Nanobody design against a Streptomyces HxlR family regulator

The target is an HxlR family transcriptional regulator from Streptomyces, and the sequence used may be only one domain of it. The site is mostly helical surface with adjoining loops, where exposed hydrophobic side chains lie among charged and polar ones.

Target sequence: MSRRRHDPNVCGVTAALAVVDGKWKTSLLWLLESGPLRPAELRRRLPGLSEKVLTQALREMETDGLVDREVYDVLPLKTVYSLTGFGRDLAEALGPLSDWGHRRLERLTGAQPVS

The binder is a 126-residue nanobody (VHH), starting from this sequence: QVQLVESGGGLVQAGDSLRLSCAASGRTSILMAMAWFRQAPGKEREFVAAIGRYSDNTYYADSVRGRFTISKDNAKNTVNLRMNSLKSEDTAIYYCAANIYFDEDAVRRPDTYDYWGQGTQVTVSS

Computed backbone of the complex, before any changes:
Amino acid sequence: MSRRRHDPNVCGVTAALAVVDGKWKTSLLWLLESGPLRPAELRRRLPGLSEKVLTQALREMETDGLVDREVYDVLPLKTVYSLTGFGRDLAEALGPLSDWGHRRLERLTGAQPVS
Amino acid sequence: QVQLVESGGGLVQAGDSLRLSCAASGRTSILMAMAWFRQAPGKEREFVAAIGRYSDNTYYADSVRGRFTISKDNAKNTVNLRMNSLKSEDTAIYYCAANIYFDEDAVRRPDTYDYWGQGTQVTVSS
Repeated sequence: MSRRRHDPNVCGVTAALAVVDGKWKTSLLWLLESGPLRPAELRRRLPGLSEKVLTQALREMETDGLVDREVYDVLPLKTVYSLTGFGRDLAEALGPLSDWGHRRLERLTGAQPVS
Repeated sequence: QVQLVESGGGLVQAGDSLRLSCAASGRTSILMAMAWFRQAPGKEREFVAAIGRYSDNTYYADSVRGRFTISKDNAKNTVNLRMNSLKSEDTAIYYCAANIYFDEDAVRRPDTYDYWGQGTQVTVSS
């Protein structure tokens, strides 16, 4: 049995990075931190994110316990995503890493001569 | 998580200059672009200018190109709008906005911005 969610031979930071893989999951995490959003709202805020790619990313985040999906019985049928408590904990834990990344980006933009 | 505060608005005469400033605070490391929008009475909010956080690219509405200049100071987490040759048509509430995802083709759309300030009034009398 090979379960995607757990490898007992990896450390905690490696396990955390495994659930924010790909181009979009950190952006989805930040957007959902402010409250529940529908898929169309997420796509409007993330131009270039196709419905197929969004659906896959949200499914993976749901499998990893980061988001909940709620379906409202109205017409048209509405699906809303929100962070779980575990997802919010991850978003908070990523804050210092994001600060470090910002400093890295400033060094790259400030250090790159243009020919 | 991110707060934006505008300053520098006021009442001026046509032909004058003004400088607006927007200060970002909170979790600012997630921001990818900042922009100015404006809203005149009875009209929809319209794009004025935008700047990417980690690039030198700037974007302007046609109505302000050549008269307004957007600039940034990343060390202070601020964005400025220098408005020269002001016209009565520039009278509006000016809003600072920021987003977490930069897309050049969508930078002018207000629905791609995640954080908004409360606005600062600019009034240009003729």

Numbering is sequential along each chain and follows no antibody scheme. All structures and binding outcomes here are computed predictions, and none has been measured. Each variant is built on and compared with the parent sequence, meaning the best design up to that point. Edited residues always belong to the binder.

Variant 1. The edits are R27→Y in CDR1 and Y101→Q, D111→R and T112→I in CDR3. R27 rests on target W30 and forms a salt bridge with E33. Y101 lies against target W24, L46 and P47, while D111 meets R44 and T112 meets P47. Together, the edits presumably make the binder far inferior to the parent sequence. The model cannot place it reliably. Losing the salt bridge and setting an arginine beside target R44 are both plausible causes, but neither is isolated.

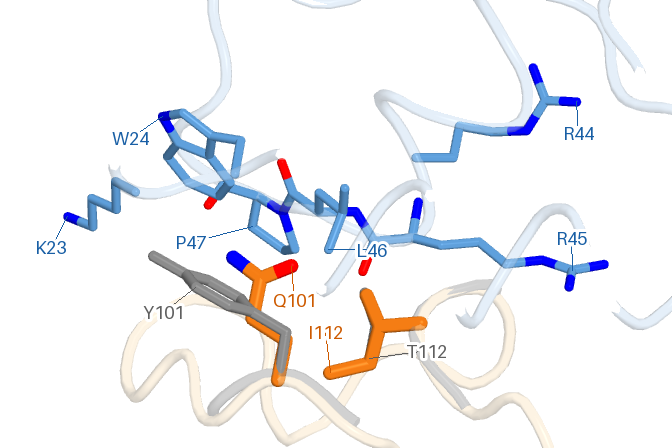
Y101→Q and T112→I laid onto the parent pose near target W24, R44, L46 and P47, with old side chains gray, new ones orange and target residues blue. These views use one predicted model apiece and draw its polar contacts as dashes; only those that persist from model to model count as bonds in the text.

Variant 2. This combines R53→L in CDR2 with I100→L, P110→A and D111→E in CDR3. I100 sits against target S27, W30 and L31, and D111 against R44. R53 only grazes target H102, and P110 has no lasting contact. Engineered into the parent sequence, these edits are predicted to loosen binding sharply. No dependable bound arrangement emerges. Leucine branches differently from isoleucine and removing a proline can relax a loop, so even mild-looking edits could upset CDR3, though the blame cannot be assigned.

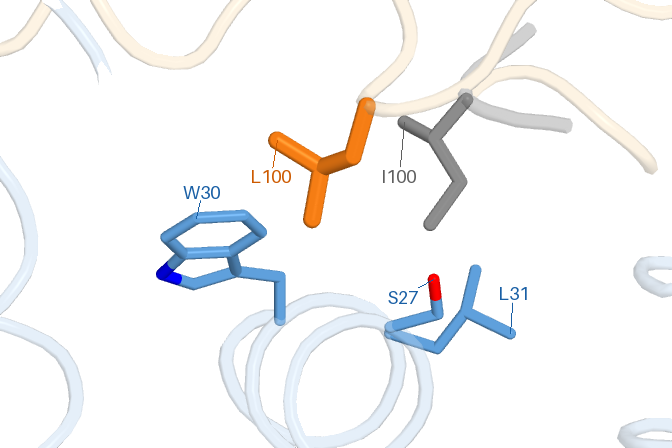
I100→L beside target S27, W30 and L31.

Variant 3. The single edit is Y54→E in CDR2, where the tyrosine hydrogen-bonds to target H102 and leans on H102 and L105. With it, the binder appears in the model to bind much less tightly. Its position on the target becomes uncertain. Glutamate probably cannot replace the ring's cover of L105, and it brings a negative charge toward a helix that already carries target D99 and E106.

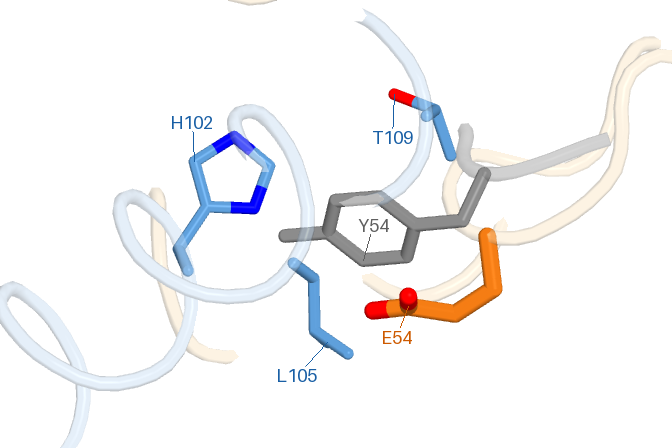
Y54→E beside target H102, L105 and T109.

Variant 4. The edits are S29→A in CDR1, Y54→W in CDR2, and D103→M and Y115→W in CDR3. S29 hydrogen-bonds to target S98 and D99 and touches H102, which Y54 also engages along with L105. D103 lies against target P47, and Y115 brushes S34. This binder is predicted to underperform the parent sequence by a wide margin. It has no trustworthy docked structure. Removing the hydroxyls at 29 and 54 may cost the hydrogen bonds to that helix, although the CDR3 edits could also contribute.

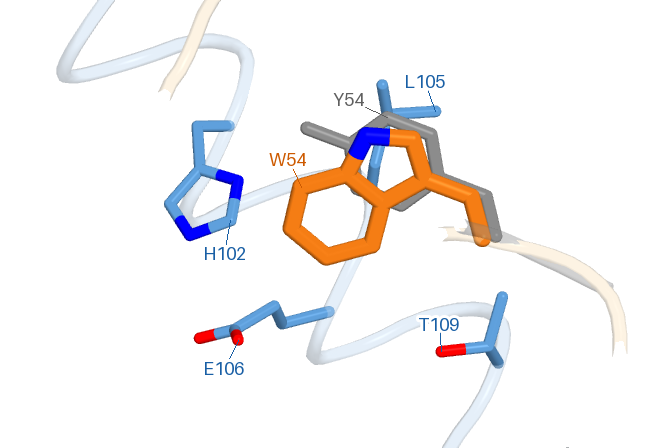
Y54→W laid onto the parent pose near target H102, L105, E106 and T109.

Variant 5. Y101→L replaces the CDR3 ring that lies against target W24, L46 and P47. With this edit, the target is expected to find the binder a far looser partner. The model settles on no clear binding mode. Leucine keeps the position hydrophobic, so the trouble may be shape: a forked side chain could sit awkwardly where a flat ring fits.

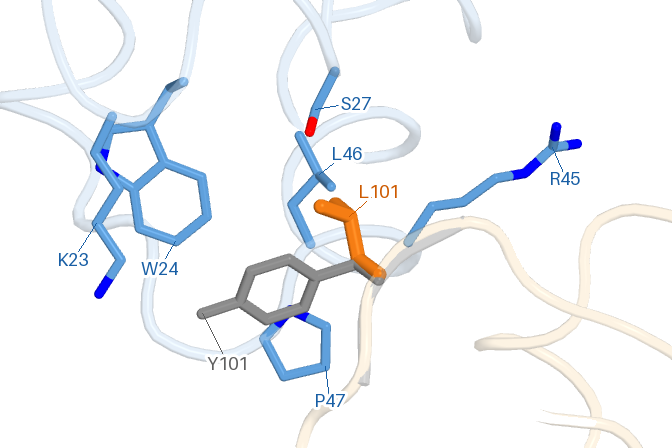
Y101→L laid onto the parent pose near target K23, W24, L46 and P47.

Variant 6. The edits are R27→V and S29→N in CDR1, with T112→E and D114→M in CDR3. R27 contacts target W30 and E33, S29 bonds to S98 and D99, and T112 meets P47. D114 touches target L31 and forms a salt bridge with R45. Predicted affinity turns out much lower. The complex cannot be modelled with confidence. Valine cannot pair with E33, asparagine may crowd the serine's place, and glutamate puts charge beside P47, but these effects cannot be separated.

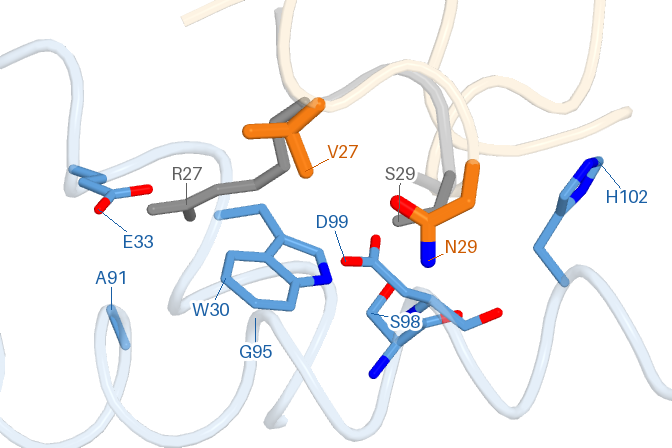
S29→N and R27→V laid onto the parent pose near target W30, E33, S98, D99 and H102.

Variant 7. Y54→N changes the CDR2 tyrosine that engages target H102 and L105. In terms of binding, it presumably leaves the binder far behind the parent sequence. No convincing placement is found. Asparagine is neutral and can hydrogen-bond, yet it fares as poorly as glutamate, which suggests that the tyrosine's reach and ring surface matter more than charge alone.

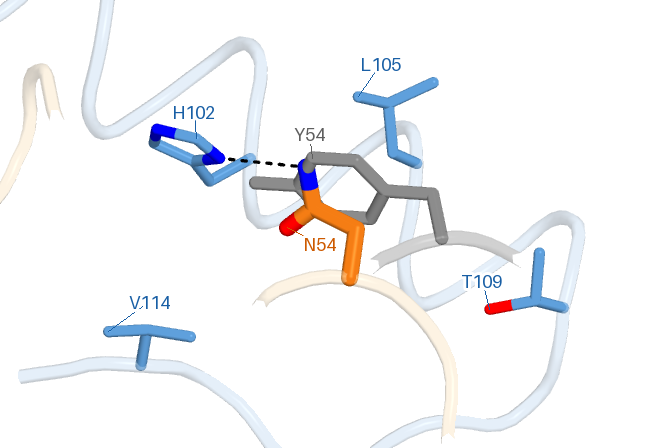
Y54→N beside target H102, L105 and T109.

Variant 8. D114→V changes the CDR3 aspartate that touches target L31 and pairs with R45. The edit is predicted to tighten binding. Valine lies against both L31 and R45, with the salt bridge gone, and binder I100 loses its contact with target W30. A small nonpolar group probably suits the leucine and the arginine's hydrocarbon stem better than a carboxylate, which is costly to strip of water. D114→V is carried forward.

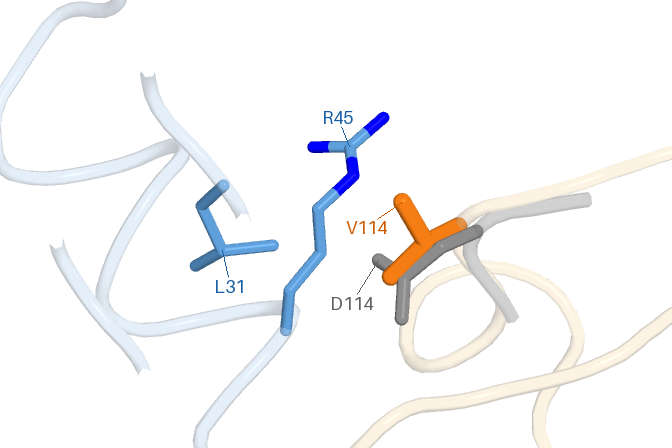
D114→V beside target L31 and R45.

Variant 9. I100→M alters a CDR3 residue that now touches target S27 and L31. With it, the modelled binder appears to hold the target much less tightly. Methionine keeps those contacts and reaches target W30, while binder Q1 gains contact with target E33. The contacts do not explain the loss. One possibility is that the stiffer, β-branched isoleucine helps hold the loop in shape.

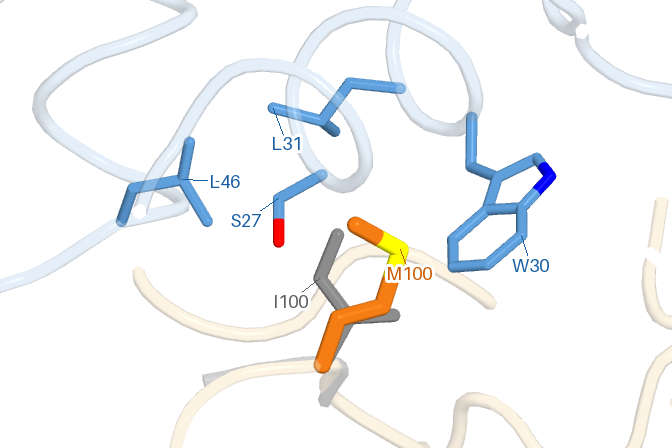
I100→M beside target S27, W30, L31 and L46.

Variant 10. I100→N puts a polar amide in place of the isoleucine against target S27 and L31. This binder is predicted to fall well short of the parent sequence. Its docking is unresolved. An amide likely suits the surface around target L31 and W30 poorly, and since methionine also fares badly, the position seems to need isoleucine's shape as well as its hydrophobicity.

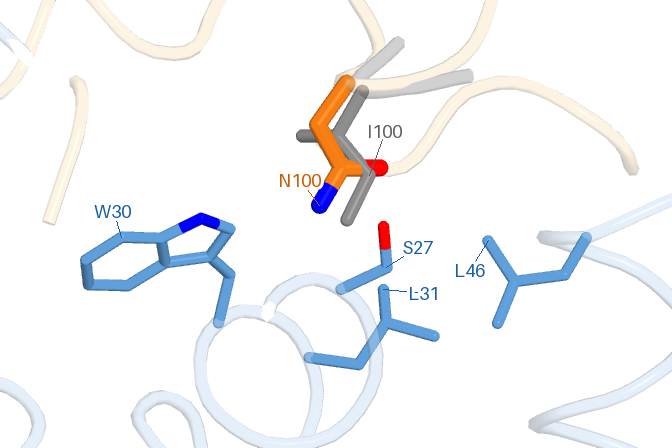
I100→N laid onto the parent pose near target S27, W30, L31 and L46.

Variant 11. The edits are S29→E in CDR1, R53→Y and Y54→W in CDR2, and Y113→K in CDR3. S29 bonds to target S98 and D99, and Y54 engages H102 and L105. R53 and Y113 only skim target H102 and R45, respectively. The target is expected to find this binder a much looser partner. The model offers no reliable complex. Glutamate beside target D99 and lysine near R45 could both be repelled, and the larger rings may crowd H102, but no edit is tested alone.

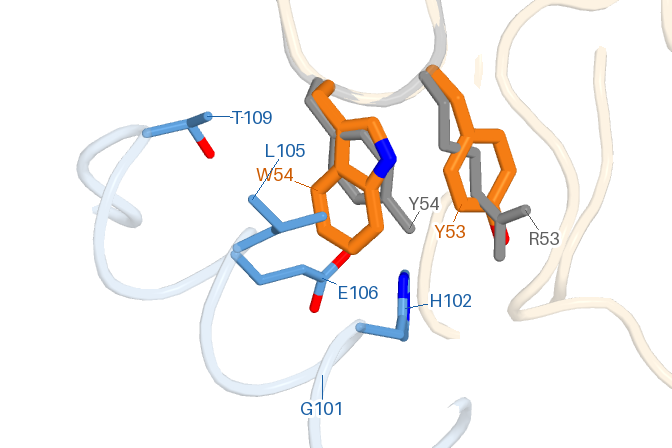
Y54→W and R53→Y laid onto the parent pose near target H102, L105, E106 and T109.

Variant 12. N99→L changes a residue near the start of CDR3 that makes no steady contact with the target. Computed affinity turns out higher. Leucine makes no steady contact either, so the interface gives no direct explanation. It may improve packing within the nanobody and steady the neighbouring I100 and Y101. N99→L joins D114→V in the parent sequence.

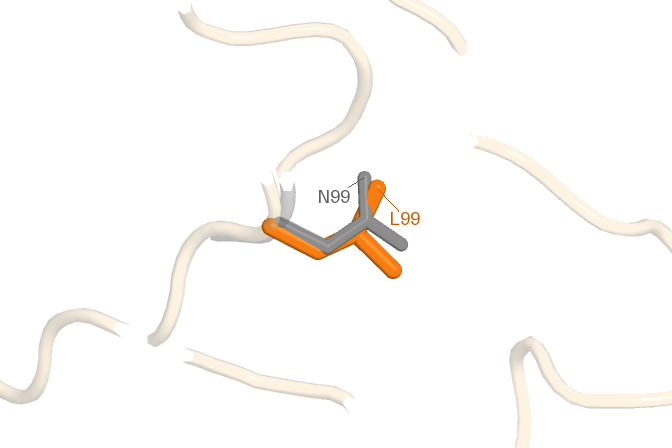
N99→L, with no target residue close enough to be drawn.

Variant 13. Y101→A removes the CDR3 ring, which in the current parent sequence hydrogen-bonds to target K23 and lies against K23, W24, L46 and P47. The edit presumably leaves binding on par with the parent sequence. Alanine retains only the contact with L46. The ring thus seems dispensable here, and the earlier loss with leucine may reflect a poor fit or the different parent sequence. The edit is not kept.

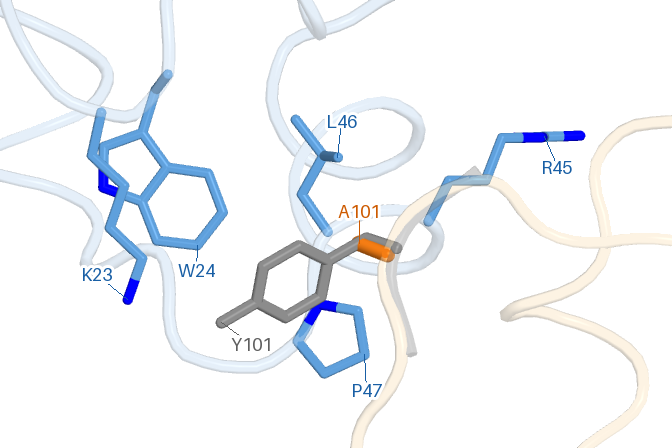
Y101→A beside target K23, W24, L46 and P47.

Variant 14. The edits are R27→K and M32→Q in CDR1, G52→P in CDR2 and T112→V in CDR3. R27 rests on target W30 and pairs with E33, while T112 now only grazes R44, R45 and P47. M32 and G52 have no lasting target contact. Together, the edits are predicted to tighten binding. K27 preserves the arginine's contacts and adds a hydrogen bond to the backbone of target A91, and V112 settles against P47. Q32 and P52 remain out of steady contact. Elsewhere, binder Q1 gains a hydrogen bond to target S34, and binder S29 one to the backbone of target D99. The lysine's added bond, a nonpolar partner for P47 and a stiffer CDR2 could each help, but the credit belongs to the set. All four edits are carried forward.

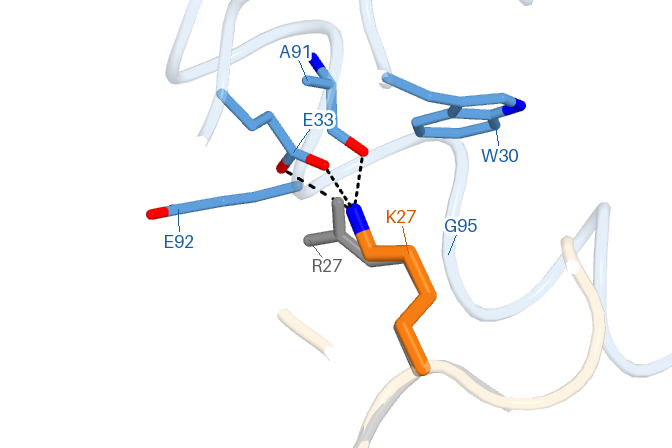
R27→K beside target W30, E33 and A91.

Variant 15. Y101→D replaces the tyrosine that bonds to target K23 and covers W24, L46 and P47. With it, the binder appears in the model to bind far less tightly. It no longer takes up a well-defined position. Although target K23 offers a nearby positive charge, a short carboxylate is probably costly beside the hydrophobic W24, L46 and P47, a cost that alanine avoids.

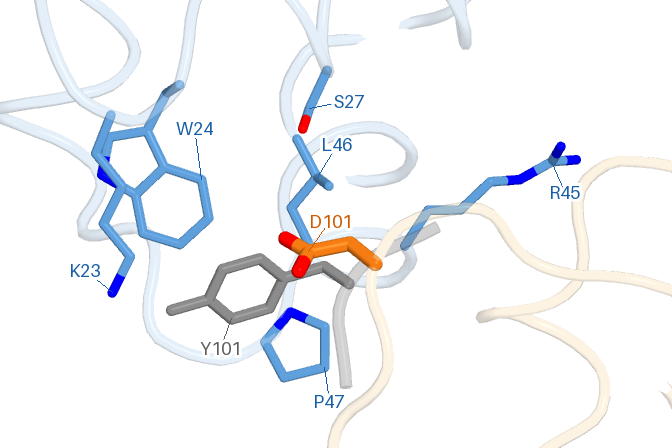
Y101→D laid onto the parent pose near target K23, W24, L46 and P47.

The best design overall is variant 14, which carries R27→K, M32→Q, G52→P, N99→L, T112→V and D114→V. It is predicted to bind far better than the starting design, and its interface is modelled with confidence.

Final sequence: QVQLVESGGGLVQAGDSLRLSCAASGKTSILQAMAWFRQAPGKEREFVAAIPRYSDNTYYADSVRGRFTISKDNAKNTVNLRMNSLKSEDTAIYYCAALIYFDEDAVRRPDVYVYWGQGTQVTVSS

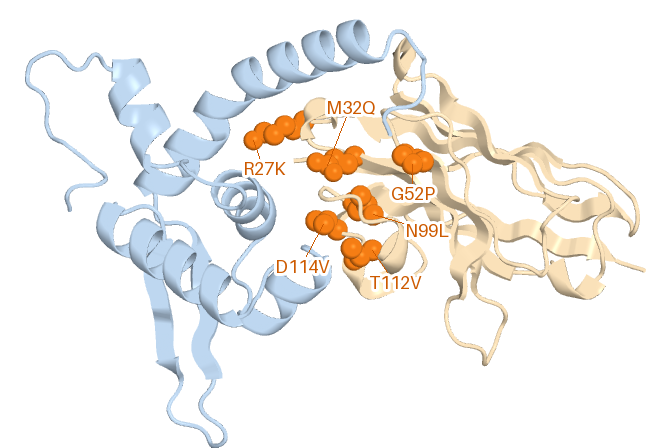
The whole final complex, with the target pale blue, the binder pale orange and side chains that differ from the start as orange spheres.

Against this target, the predictions favor nonpolar CDR3 side chains of particular shapes: isoleucine at binder position 100 against target S27, W30 and L31, and valine at 114 against L31 and R45, even at the price of a salt bridge. Leucine at 99 helps, apparently indirectly. In CDR2, they favor tyrosine at 54 against target H102 and L105. Position 101 accepts tyrosine or alanine beside target L46.

With less certainty, because these positions change only in groups, they favor a long, positive side chain at 27 spanning target W30 and E33, serine at 29 bonding to S98 and D99, and valine at 112 against P47, with Q32 and P52 behind the interface. The predictions argue against glutamate or asparagine at 54, methionine or asparagine at 100, and leucine or aspartate at 101.